User: How can a binder cover a site where greasy side chains sit among charged ones and exposed loop backbone? The target is a DUF2487 domain-containing protein from Planifilum, and the binder is a 92-residue minibinder.

Target: MRLTEMRQDEWTKVAPYVDTLCLPVYRTAFSEKRIRLEERRVVEAVADRVERALTGRLLLLPAIAYEGGDREAFRAYLGNVLAELARSAFHHLVIVVPEDLAEAAEARGKIAVHPLPSRNEATEEEIEEWAEALRERIVRLWQGADDENASDEES

Starting binder: SRRRFIENILLAWYLMGEVALEFAREGKNSISDFHEVFLKKVRENGLETEEMRDFLERIGEIFSQYGDEDYDENMKKIAEKVKELMREFKRQ

Here is the predicted structure of the unmutated complex.
């Protein structure tokens, strides 16, 4: 499911099934009227394929698409966003991010950071492979969380 | 085969979430129609197998306990009972 297409009255009816947030993160660079769109294409295409494959249980969030030229400020902002999402009742938070930006996100608890190759001319075949790998990782998180939750309850 | 079975019950839950979204968008409030559409998706996705029979029969029993009166509340109860059923089958 996609947050950008969801009405509040629809959300109350589907909320019992949706336990995974997917957050795309990338950079959109502007130089005069030139816009570097390479990271957006790859990250959005992978996230889009995964959302279509997992529509009933995964909520795709709007991307955090701008670094703003100050990596430290970006890290702090992203950290605050992730902390808020992690305090929610969602069981999993998956960050889809280019490998060379992945350091801005800290994996802990329910937060899984999924780096994608920092490749600007990815083929459709490569994107399909990366989307399948992400889908498989998410399914493993669902399977592992059921086992880990039982173990955590014992501690 | 056990790994495939666990994947199949997770896929069934995912399909139920898809039906919930469809019904929410279309303003449908029939639990029996919900169950029928769910089973149609299960068949279309090849999940109506011998291995899945007991799980799907138990889902049918859960749905049969509720009428359309208070649809939203009853669908929440159905979802919670199906989640518990999934945990039961994963432990086997």

Reply: It has to bury nonpolar surface while leaving polar groups with partners or water. At the start, binder helix 1 lies across the site, and helix 4 adds salt bridges to target Lys13 and Asp146. All structures and binding effects here come from prediction, not measurement. Each candidate is compared with the parent, the best design so far.

User: Is the lysine 90 to tyrosine variant a stronger binder?

Reply: No, it is predicted to bind about as well. This helix 4 position trades its salt bridge with target Asp146 for a hydrogen bond, perhaps an even exchange. Lysine stays.

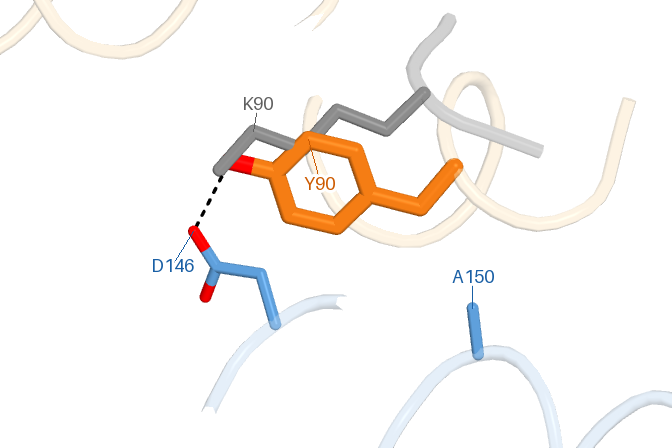
Lysine 90 to tyrosine beside target Asp146 and Ala150, with the old side chain gray, the new one orange and target residues blue. Here and below, any dashes link polar atoms that lie close in one sampled model; a bond that most other predictions lack is treated as absent in the text.

User: Is glycine 17 to isoleucine, with alanine 24 to lysine, a gain or a loss?

Reply: A large predicted loss. In the parent's helix 1, Gly17 grazes target Met1, Tyr17 and Gly56, while Ala24 rests against target Glu10 and Lys13. The candidate cannot be placed reliably. Crowding by isoleucine is plausible, but neither substitution is isolated.

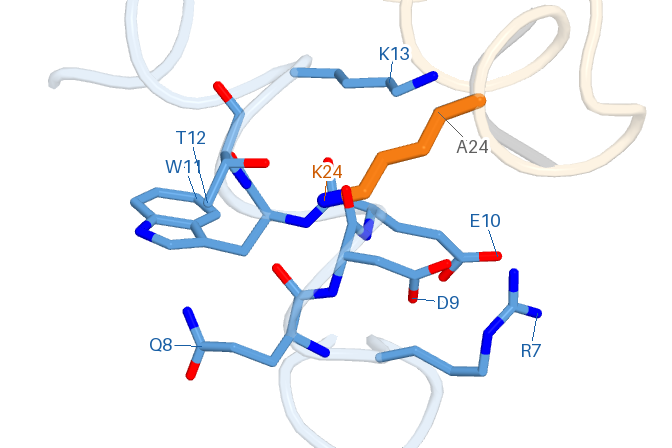
Alanine 24 to lysine, overlaid on the parent's pose, near target Glu10 and Lys13.

User: Does alanine 79 to leucine, with lysine 83 to glutamine, help or hurt?

Reply: It hurts predicted binding. On helix 4, Ala79 meets target Tyr17, and Lys83 hydrogen-bonds to the backbone of target Pro16. The new arrangement is uncertain, so contacts cannot assign the blame.

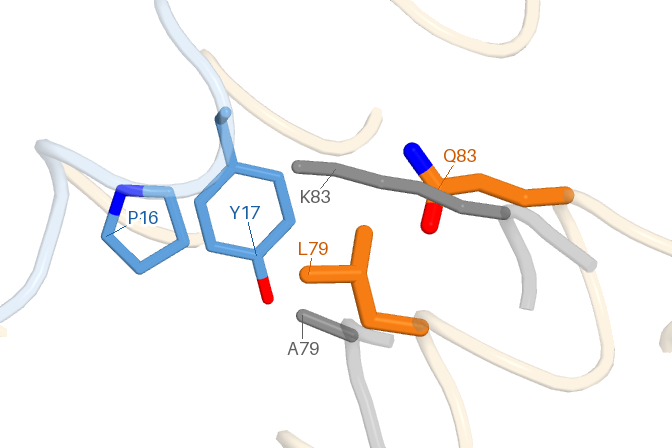
Alanine 79 to leucine and lysine 83 to glutamine beside target Pro16 and Tyr17.

User: Is binding lost with alanine 24 to threonine?

Reply: No, it is expected to be preserved. Threonine lies against target Glu10 and Lys13 as alanine does, suggesting room for a small branch. The parent keeps alanine.

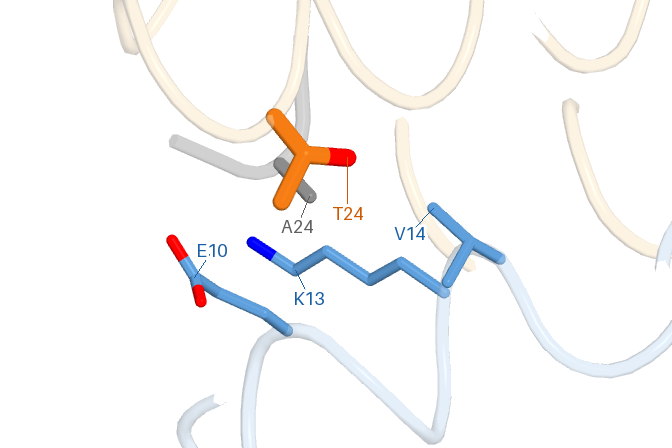
Alanine 24 to threonine near target Glu10, Lys13 and Val14.

User: Does arginine 25 to valine tend to improve or spoil binding?

Reply: Neither, by prediction. This helix 1 position gives up a salt bridge to target Glu10 and a hydrogen bond to the backbone of target Glu5. Those bonds may barely repay the cost of shedding water. Arginine stays.

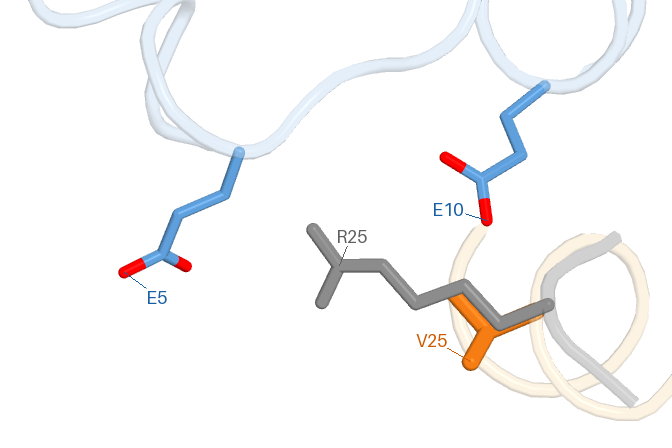
Arginine 25 to valine near target Glu5 and Glu10.

User: Does leucine 21 to lysine, with lysine 83 to methionine, reduce the binder's hold?

Reply: Yes, the modelled hold is greatly reduced, with no dependable placement. Binder Leu21 covers target Met1 and Val14, a greasy patch likely to resist a charge. Methionine also cannot donate lysine's hydrogen bond to target Pro16, so either substitution could contribute.

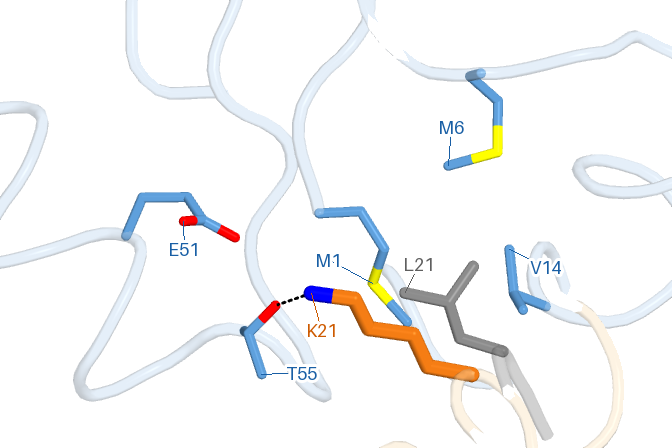
Leucine 21 to lysine near target Met1, Met6 and Val14.

User: Does arginine 4 to lysine, with leucine 10 to aspartate, make a stronger binder?

Reply: Yes, it is predicted to be far stronger. Both sit on helix 1, where position 4 has no lasting contact before or after. Leu10 leans on target Gln143, whereas Asp10 forms a salt bridge with target Arg57 and meets Trp142, despite the target's like-charged Asp146 nearby. The bridge is the likely explanation, though neither substitution is tried alone. This becomes the parent.

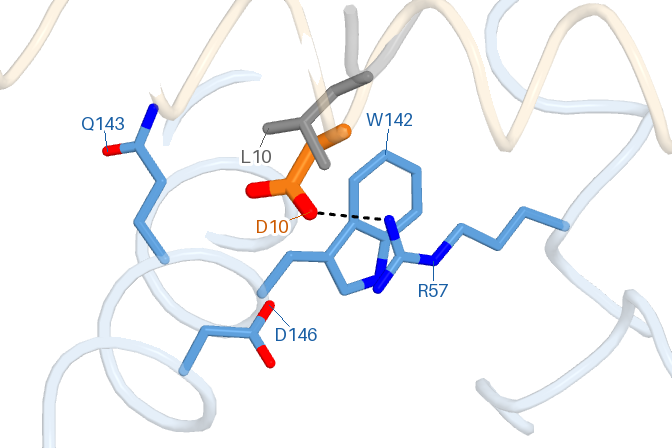
Leucine 10 to aspartate among target Arg57, Trp142, Gln143 and Asp146.

User: Is phenylalanine 34 to leucine a gain or a loss?

Reply: Seemingly a loss, as computed. From helix 2, Phe34 only brushes target Tyr17, and leucine makes no consistent contact. Binder Met75 gains contact with that tyrosine, so the interface does not readily explain the decline.

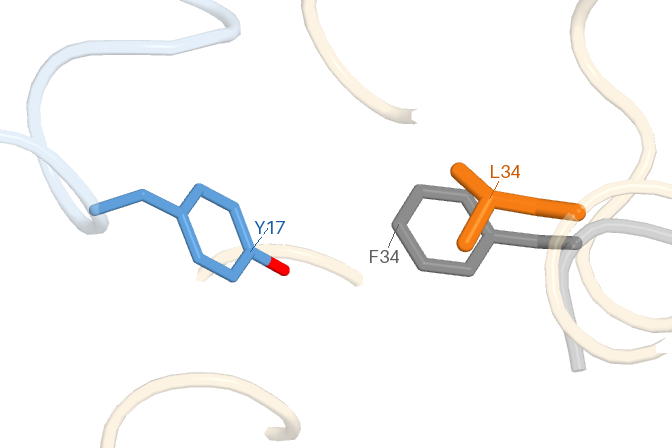
Phenylalanine 34 to leucine near target Tyr17.

User: Does lysine 83 to arginine help or hurt?

Reply: Neither, in the model. The bond to target Pro16 gives way to a salt bridge with target Asp19 and a hydrogen bond to His91. Repulsion from target Arg57 may offset these. Lysine stays.

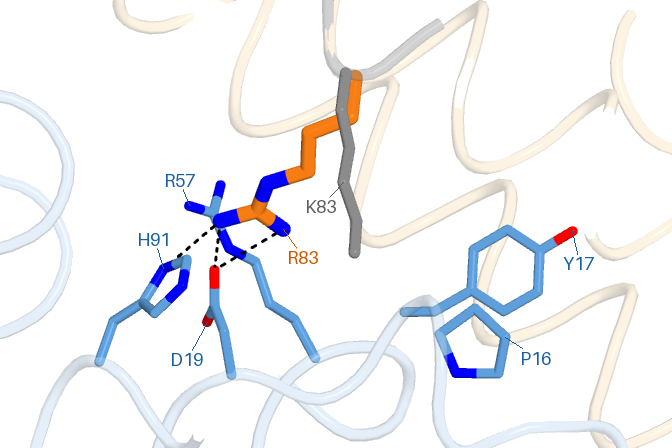
Lysine 83 to arginine among target Pro16, Asp19, Arg57 and His91.

User: Is binding lost with alanine 20 to proline?

Reply: Yes, predicted binding declines sharply. Proline keeps alanine's contact with target Tyr17 and adds target Val14. However, it lacks the backbone hydrogen needed for helical bonding, so it probably destabilizes helix 1.

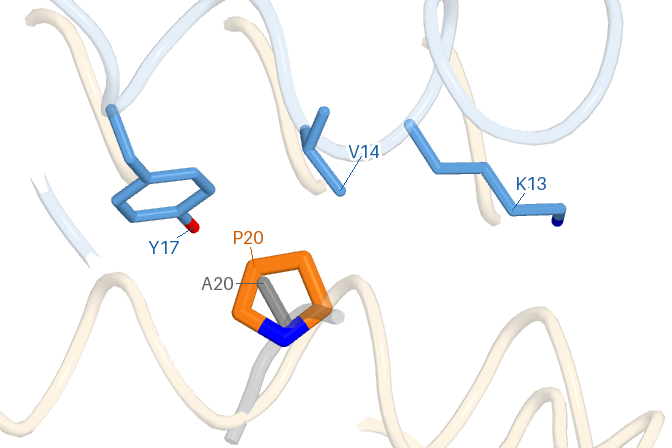
Alanine 20 to proline near target Lys13, Val14 and Tyr17.

User: Does tryptophan 13 to phenylalanine improve or spoil binding?

Reply: It is expected to improve it. This helix 1 position stays against target Tyr17 and Arg57, although it loses a hydrogen bond to that tyrosine's backbone. The smaller ring may fit more easily, but the contacts do not establish why. Phe13 joins the parent.

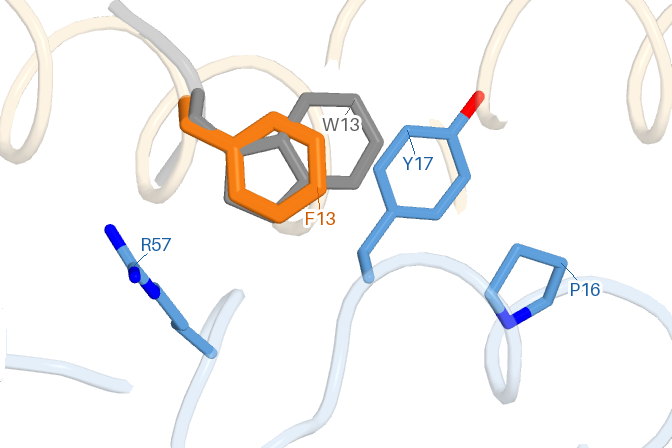
Tryptophan 13 to phenylalanine beside target Pro16, Tyr17 and Arg57.

User: Does aspartate 10 to tyrosine reduce the hold?

Reply: Yes, the computed hold is much reduced. Tyrosine lies against target Trp142 and Gln143 but forfeits the salt bridge to Arg57, supporting the idea that negative charge matters here.

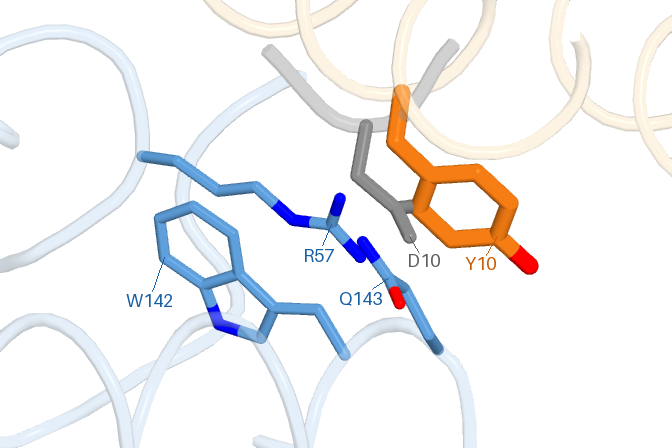
Aspartate 10 to tyrosine near target Arg57, Trp142 and Gln143.

User: Does leucine 11 to tyrosine, with lysine 90 to methionine, give a stronger binder?

Reply: No, a far weaker one is predicted. On helix 1, position 11 loses its faint contact with target Val139. Met90 touches target Asp146 but lacks the hydrogen bond that this parent's Lys90 makes to the backbone of target Trp142. Binder Ile6, Glu7 and Asp10 also lose packing, suggesting that helix 1 shifts. Either substitution could be responsible.

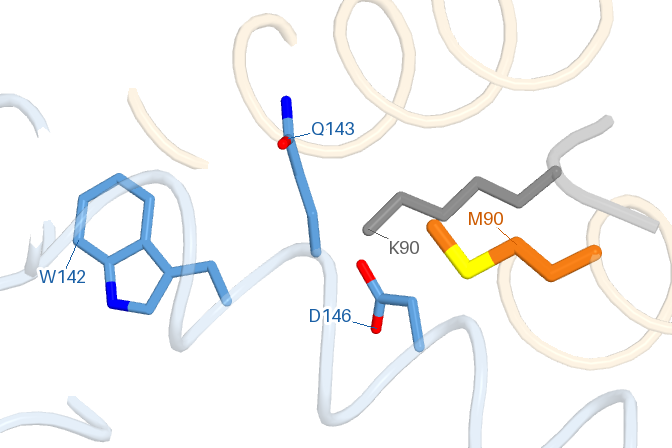
Lysine 90 to methionine near target Trp142, Gln143 and Asp146.

User: Is glutamate 7 to phenylalanine a gain or a loss?

Reply: A large modelled loss. The ring on helix 1 keeps glutamate's contact with target Val139 and adds Gln143, while binder Tyr14 parts from target Trp142. The bulk may disturb neighboring packing.

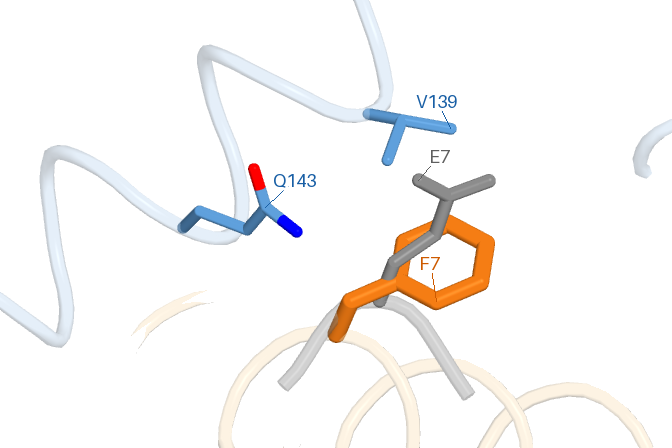
Glutamate 7 to phenylalanine beside target Val139 and Gln143.

User: Does glycine 17 to alanine help or hurt?

Reply: It badly hurts predicted binding, and no trustworthy pose emerges. Alanine normally suits helices, so the likely trouble is that even a methyl group cannot fit against target Met1, Tyr17 and Gly56.

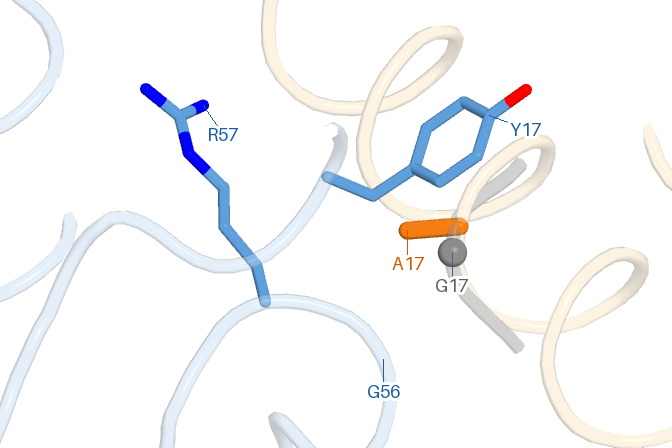
Glycine 17 to alanine near target Tyr17, Gly56 and Arg57.

User: Is binding lost with tyrosine 14 to asparagine?

Reply: No, a large gain is predicted. From helix 1, tyrosine hydrogen-bonds to the backbone of target Ala53. Asparagine instead bonds to the backbone of target Gly56 and Arg57, while still touching target Leu54 and Trp142. Its short amide can both donate and accept hydrogen bonds, which seems to suit this loop. Asn14 is kept.

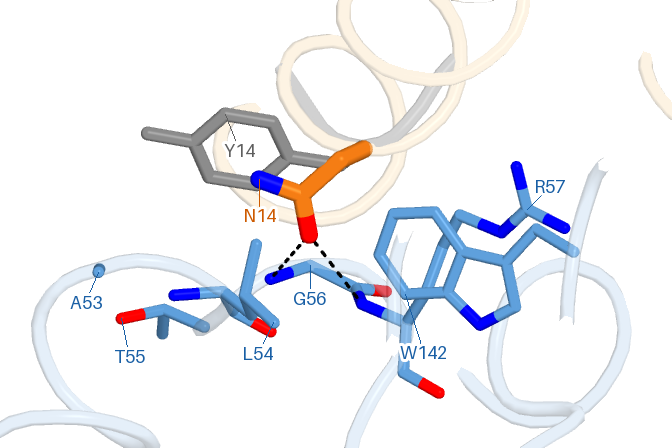
Tyrosine 14 to asparagine beside target Ala53 through Arg57 and Trp142.

User: Which design is best overall?

Reply: That last candidate, which carries Lys4, Asp10, Phe13 and Asn14. It is predicted to bind far better than the start, with a confidently modelled interface.

Final binder: SRRKFIENIDLAFNLMGEVALEFAREGKNSISDFHEVFLKKVRENGLETEEMRDFLERIGEIFSQYGDEDYDENMKKIAEKVKELMREFKRQ

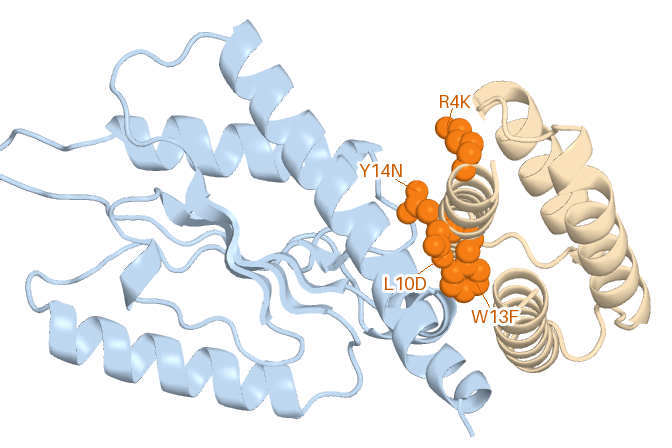
The final complex, with the target pale blue, the binder pale orange and side chains that differ from the start as orange spheres.

User: What does this target want from a binder?

Reply: The predictions favor an interface carried by helix 1: a carboxylate at position 10 for target Arg57, a compact aromatic at 13 against target Tyr17 and Arg57, a short amide at 14 for the loop backbone, and glycine at 17. They also favor keeping binder Ala20 and Phe34. Support for binder Leu21 and Ala79 is less direct, since each changes only in a pair. Positions 24, 25, 83 and 90 tolerate the single substitutions tried. The things to avoid are bulky rings at 7 and 10, any side chain at 17, proline at 20, and probably a charge at 21.